Q: Which surface of the target does the binder cover? The target is a redoxin domain-containing protein from Pezizomycotina, and the binder is a 64-residue minibinder.

Target: MYLRSLLRSSQPRLSATLPTKPSPSRLARPFHSTAAAMVKEGDAVPNVELFETSPGNRVNLSKELASGKGLVIGVPAAFSPTCTGNHVPGYIASDKLKTAGKVFVVSVNDAWVTNAWGKTLDENKSSGIRFIADPAGEFTQAWDVAFDTTAITGNYRSKRYAIATEDGKVVKVAIEPDNTSLTISAADKFL

Starting binder: SKLERVLKRMRRIASKYDREYARIRKRYERDGDVKRFYREVDKLDARFVKEMSKALKEFHKARQ

Folding the sequences together gives this model.
């Protein structure tokens, strides 16, 4: 049930109902600034309020990762097939996870969804991975790793990525070139 | 190991889903049959949840 919303690509009907004109204003829909650059080595972790376990429980990854090693795994959608069956399980099962520092999985979902998903993947929380919600996409946008999935999910979502940090700074970046495949961000490639 | 075997199974289940979804979507793109598209995706989703739920139980056991 939870996987249907991501996997439905039926939203072309919404696109087909777009007005014929007035034309320049339709093309001016806002997204990223052209000055925005995708996250790179040396960048800071965004100082953005995120959520964990419930919408009332706040977390800030810039504070959590201010010292020591960190690992942030970005995924397009909680409960989606590749995220659930391959990407995150690879990290959960990796022997190298113990030395990665604090590990977070971030998705543009609400915290009820990310909490339920985390329990599904790691029911006793033994991996130490924390499942974090970015419901407004603010963290994702701050690292310039958002992409338009409106036709499928009704909003912008995160590209698939893995990012390592040390003392609050990005030290390694693997962002999937096609946004959603699992290649360079996989545990056995990145760790 | 048991863990490696379960991980391979989970990857296969996820990959199978992606291939079947792509086939269903291409059929929809060719003929616009919205009712068939939703019906087939619903069946695919149900199979994925059933298969992955079973594999996840084995994943949790193999991690112990």
């Amino acid at each position: 049930m939870y996987l249907r919303s991501l996997l439905r690509s039926s939203q072309p009907r919404l696109s087909a109902t777009l007005p014929t004109k007035p034309s320049p204003s339709r093309l001016a829909r806002p997204f990223h600034s052209t000055a925005a650059a995708m996250v790179k080595e040396g960048d800071a972790v965004p100082n953005v309020e995120l959520f964990e376990t419930s919408p009332g429980n706040r977390v800030n990854l810039s504070k959590e990762l201010a010292s020591g090693k960190g690992l942030v795994i970005g995924v397009p959608a909680a409960f989606s097939p590749t995220c659930t069956g391959n990407h995150v399980p690879g990290y959960i099962a990796s022997d190298k996870l113990k030395t990665a520092g604090k590990v977070f999985v971030v998705s543009v979902n609400d915290a009820w969804v990310t909490n339920a998903w985390g329990k599904t993947l790691d029911e006793n929380k033994s991996s130490g991975i924390r499942f974090i919600a970015d419901p407004a996409g603010e963290f994702t946008q701050a690292w310039d790793v958002a992409f338009d999935t409106t036709a499928i999910t009704g909003n912008y979502r995160s590209k698939r990525y893995a990012i390592a940090t040390e003392d609050g700074k990005v030290v390694k970046v693997a962002i999937e070139p096609d946004n959603t495949s699992l290649t360079i961000s996989a545990a056995d490639k990145f760790l | 190991s048991k863990l490696e075997r379960v991980l391979k199974r989970m990857r296969r289940i996820a990959s199978k889903y992606d291939r079947e979804y792509a086939r269903i979507r291409k059929r929809y793109e060719r003929d616009g049959d919205v009712k068939r598209f939703y019906r087939e995706v619903d069946k695919l989703d149900a199979r994925f949840v059933k298969e992955m739920s079973k594999a996840l139980k084995e994943f949790h056991k193999a991690r112990q």

A: The binder's two helices lie mainly along a helical stretch of the target running from P81 to A93. There, the target's P81, G85, P89, I92 and A93 offer nonpolar surface, with polar T82 and N86 among them. The end of helix 2 reaches a second target patch, from T120 to S126. All structures and binding outcomes here are computed, and none comes from measurement.

Q: With the starting binder as the template, what does D18W/R63A do?

A: The pair is computed to be unfavorable. In helix 1, W18 keeps the hydrogen bond that D18 makes to target T82 and adds packing on P81. In helix 2, alanine gives up everything R63 provides: packing on target I92, a salt bridge with D122 and a hydrogen bond to S126. That loss is the likelier cause, though the pose also shifts.

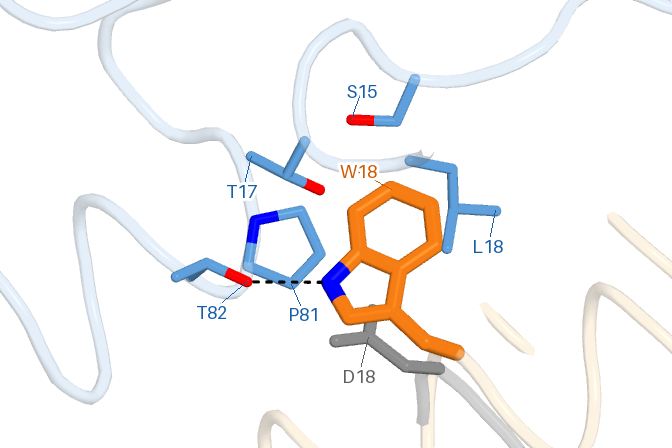
D18W near target P81 and T82, with the old side chain gray, the new one orange and target residues blue. Each close-up shows one of several predicted models, with close polar atoms joined by dashes; the text goes by what most predictions agree on, which may be fewer bonds.

Q: What about Y38D/F59L?

A: The predicted effect is strongly negative. F59, in helix 2, rests against target P89, I92 and A93, whereas the smaller leucine only grazes L121 in a shifted pose. D38 gains a salt bridge with target R13, which probably cannot make up for the lost aromatic packing.

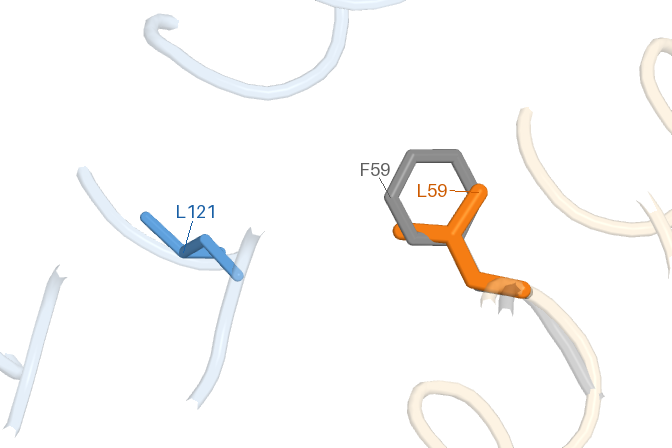
F59L with target L121.

Q: How does Y21F/L56R fare?

A: It is predicted to be highly deleterious, and the binder can no longer be placed with confidence. Y21, in helix 1, has no lasting target contact, while L56, in helix 2, brushes target T120 and L121. A long, charged arginine may fit poorly there, but the mutations are not tested apart.

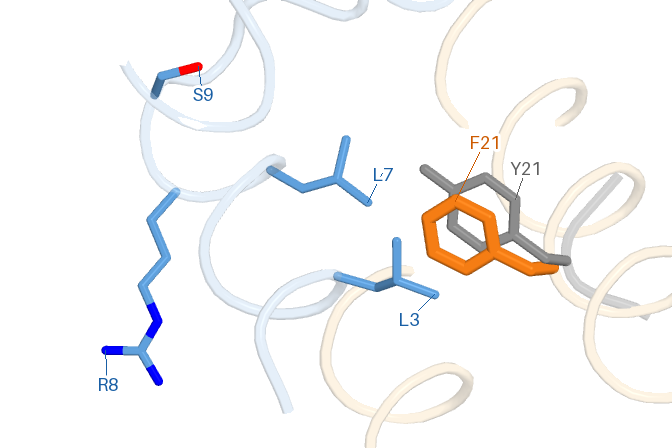
Y21F near target L3, L7, R8 and S9.

Q: And Y38D/F48Y?

A: This design is computed to be favorable and becomes the template. Both positions are in helix 2. Y48 packs on target P81 as F48 does, keeping an aromatic ring against the proline, and D38 has no stable target contact. The pose shifts, and binder R11 gains a hydrogen bond to target N86. Neither mutation can claim the credit alone, but tolerance of D38 here points to F59L as the earlier problem.

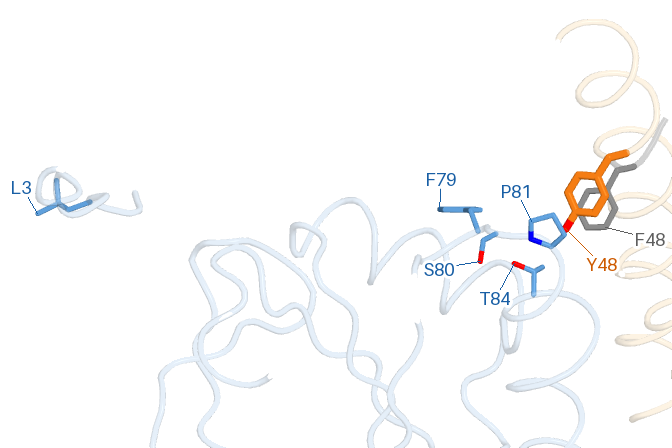
F48Y beside target F79, S80, P81 and T84.

Q: What happens with R30K/F59E?

A: The predicted effect is large and negative, leaving no reliable pose. R30K is a conservative swap away from the interface. F59E puts a carboxylate where a ring covers target P89 and I92, and burying charge against that nonpolar patch is probably costly.

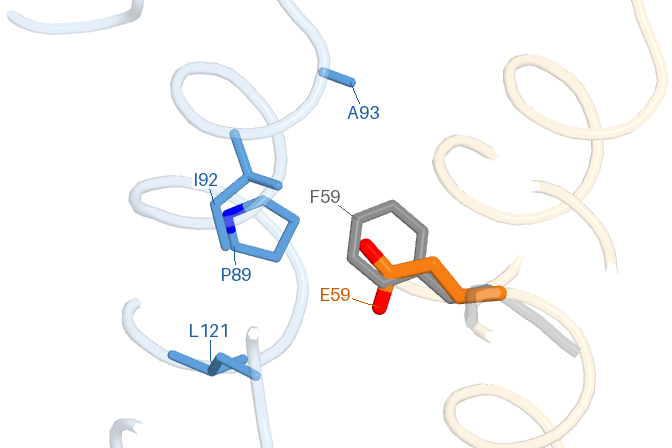
F59E with target P89, I92, A93 and L121.

Q: What does Y17Q/E29D do in helix 1?

A: It is predicted to be neutral, so the template stays. Glutamine packs on target P81 in place of the tyrosine, and binder D18 picks up contact with the same proline. Position 29 stays off the target. A ring seems dispensable at position 17.

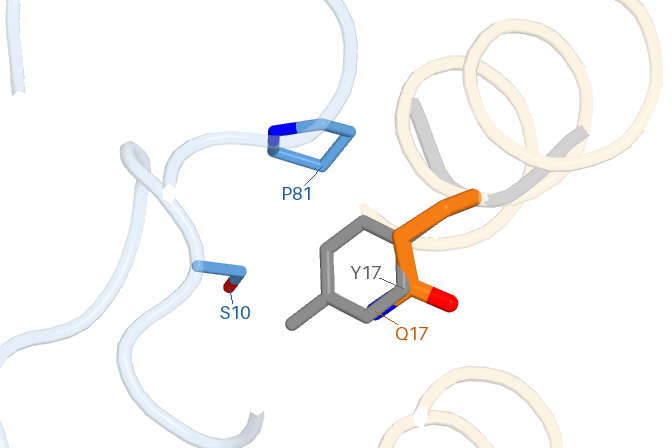
Y17Q near target S10 and P81.

Q: How about L3Y/A14M?

A: Together they are computed to be very unfavorable, and the binder's placement becomes uncertain. In the template's helix 1, L3 lies against target A93 and A14 against P81. Both replacements are larger, so either could crowd a close fit.

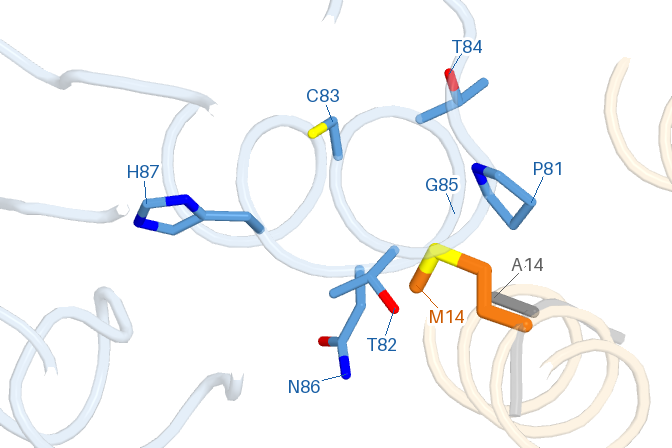
A14M alongside target residues P81 to H87.

Q: What comes of Y17L/D18V?

A: This pair is predicted to be strongly deleterious. L17 still packs on target P81, but valine cannot make the side-chain hydrogen bond from D18 to target T82, and it only skims P81 and T82 as the pose moves. Since position 17 accepts glutamine, the missing bond is the more plausible explanation.

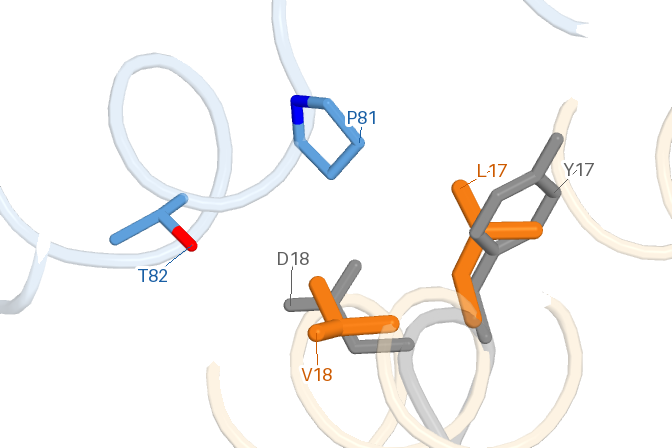
Y17L/D18V with target P81 and T82.

Q: And A14M/V34A?

A: The predicted effect is sharply negative, with no trustworthy pose. V34, in helix 2, has no persistent target contact. A14M is common to this design and L3Y/A14M, suggesting that methionine does not fit where alanine meets target P81.

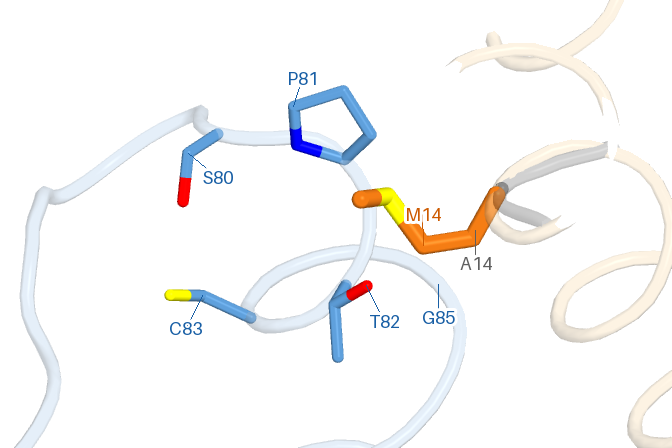
A14M near target S80, P81, T82, C83 and G85.

Q: What does Y28R/E29Q change?

A: Very little, as it is predicted to be neutral. These positions late in helix 1 make no regular contact with the target before or after, which may be why the added positive charge goes unnoticed.

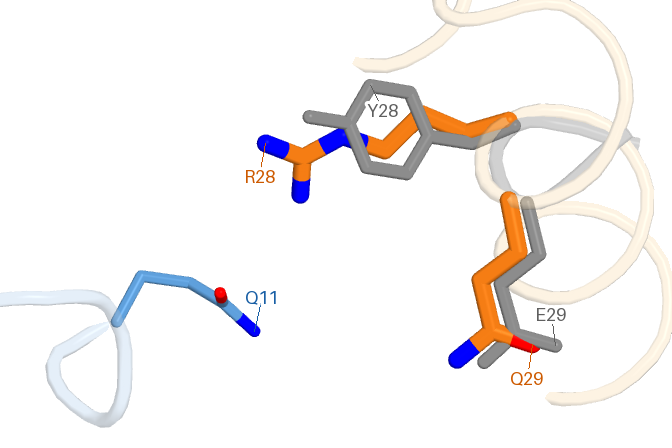
Y28R/E29Q with target Q11.

Q: What about Y28F/R30L?

A: The predicted effect is negligible. Removing a hydroxyl and a charge makes this part of helix 1 more hydrophobic, but neither position engages the target, even though the pose shifts.

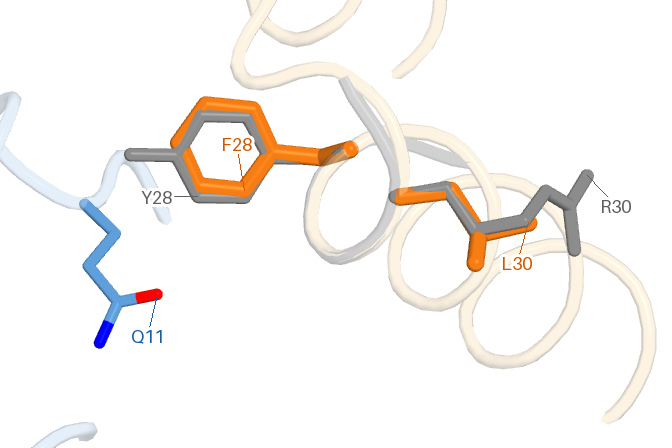
Y28F/R30L with target Q11.

Q: How does M10Q/F37S turn out?

A: It is computed to be highly unfavorable. M10, in helix 1, spans target G85 and P89, while the more polar glutamine keeps only G85. Binder F59 gains contact with target A93 in the altered pose, without rescuing it. F37, in helix 2, has no steady target contact in the template, but replacing it with serine could also weaken the binder's own packing.

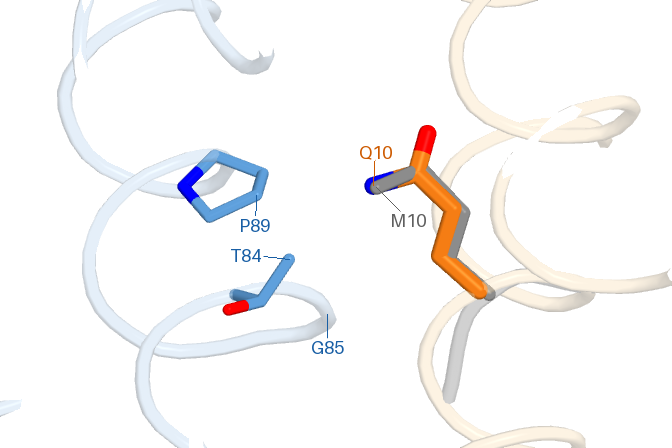
M10Q beside target T84, G85 and P89.

Q: And M10F/F37M?

A: These mutations are predicted to be severely deleterious, and no dependable pose emerges. Phenylalanine is nonpolar, but its rigid ring may not settle over target G85 and P89 as flexible methionine does. Position 37 changes in both designs that replace M10, so its share remains unknown.

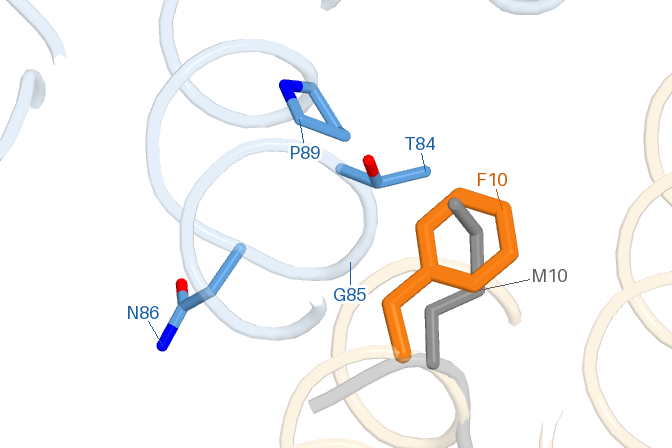
M10F beside target T84, G85, N86 and P89.

Q: What is the result of D31T/E51Q?

A: The design is predicted to be neutral. It removes a negative charge from each helix, at positions that stay clear of the target. The pose moves, but neither charge appears important to the interface.

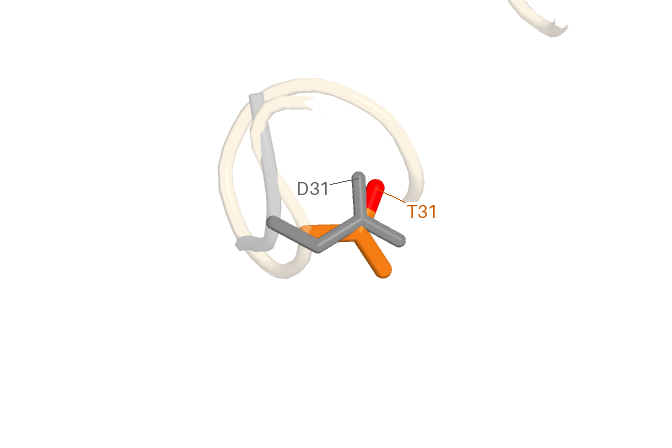
D31T, with no target residue close enough to be drawn.

Q: What about R11N/G32W?

A: The predicted effect is negative. Like R11 in helix 1, N11 packs on and hydrogen bonds to target N86, and it also shows a backbone hydrogen bond with G85. W32, in the connecting loop, gains packing on target P19 as the pose shifts. These contacts do not explain the decline, although losing glycine could strain the turn.

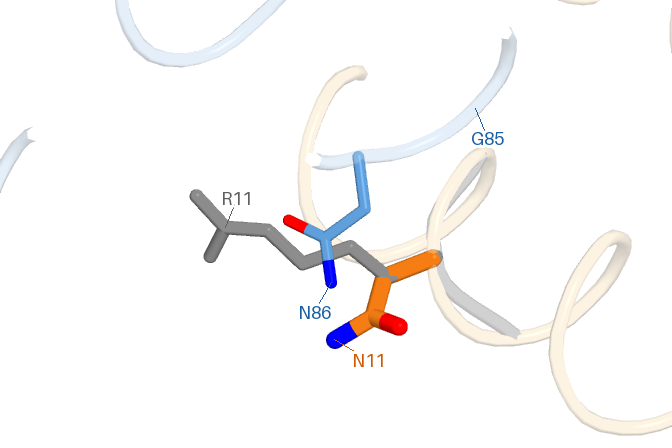
R11N with target G85 and N86.

Q: How does A14L/R63F do?

A: It is computed to be strongly unfavorable, and the binder has no well-defined position. Leucine again adds bulk where A14 meets target P81. Phenylalanine cannot reproduce the salt bridge from R63 to target D122 or its hydrogen bond to S126. Either could account for the result.

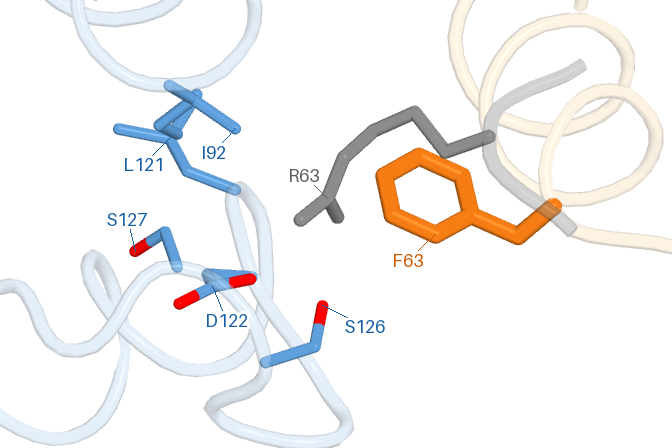
R63F among target I92, L121, D122, S126 and S127.

Q: And Y17H/Y28Q?

A: The predicted effect is essentially nil. Histidine takes over the packing on target P81 in a shifted pose, and position 28 remains out of contact. As with glutamine, a smaller polar side chain seems sufficient at position 17.

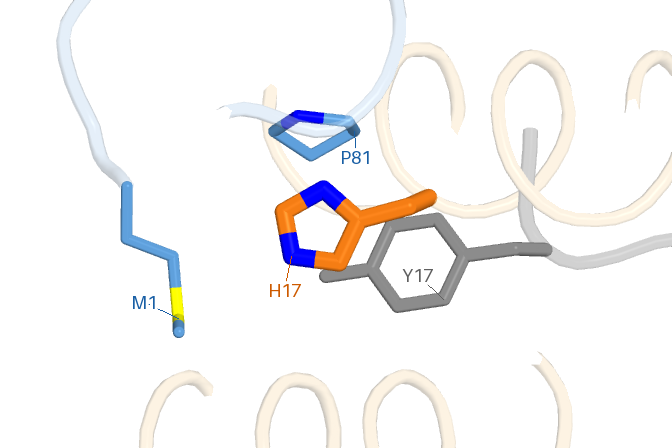
Y17H near target M1 and P81.

Q: What does S53T/H60N do?

A: It is predicted to be beneficial and becomes the template. Both mutations are in helix 2, where position 53 has no consistent target contact before or after. H60 hydrogen bonds to the backbone of target T120 and packs on L121 and E123. N60 loses the L121 contact, keeps the others and adds a hydrogen bond to the backbone of E123. Its compact amide plausibly suits this exposed backbone, though the pose shifts and T53 may contribute.

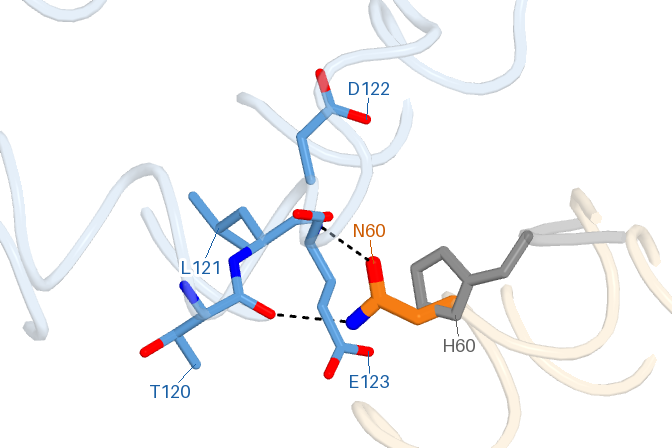
H60N beside target T120, L121, D122 and E123.

Q: Which design is best overall?

A: The one carrying Y38D/F48Y/S53T/H60N. Relative to the starting binder, its predicted effect on binding is large and positive, and its interface is modelled with confidence.

Final binder: SKLERVLKRMRRIASKYDREYARIRKRYERDGDVKRFDREVDKLDARYVKEMTKALKEFNKARQ

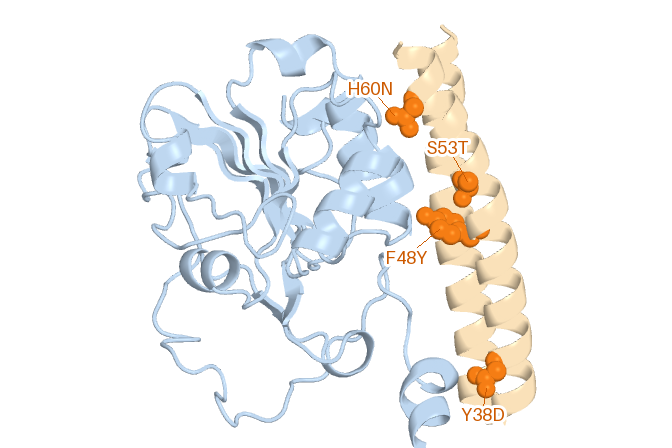
The final complex, with the target pale blue, the binder pale orange and the side chains that differ from the start as orange spheres.

Q: What does this target want from a binder?

A: The predictions favor close nonpolar packing along the target's P81 to A93 stretch. That means a small binder residue at position 14 and an aromatic one at 48 against target P81, flexible M10 over G85 and P89, and the ring of F59 on P89 and I92. Binder L3, L7, M52 and L56 extend this surface, and F37 meets target R8 in the final model.

Around it, they favor matched polar groups: binder D18 for target T82, R11 for N86, N60 for the backbone of T120 and E123, and R63 for D122 and S126. Binder position 17 accepts tyrosine, glutamine or histidine, while 28, 29, 31 and 51 appear permissive.

They disfavor bulk at binder position 14, leucine or glutamate at 59, valine at 18, arginine at 56, and replacing M10 or R63. Because every design changes two residues, these preferences are inferences, best supported where different designs agree, as at positions 14 and 59.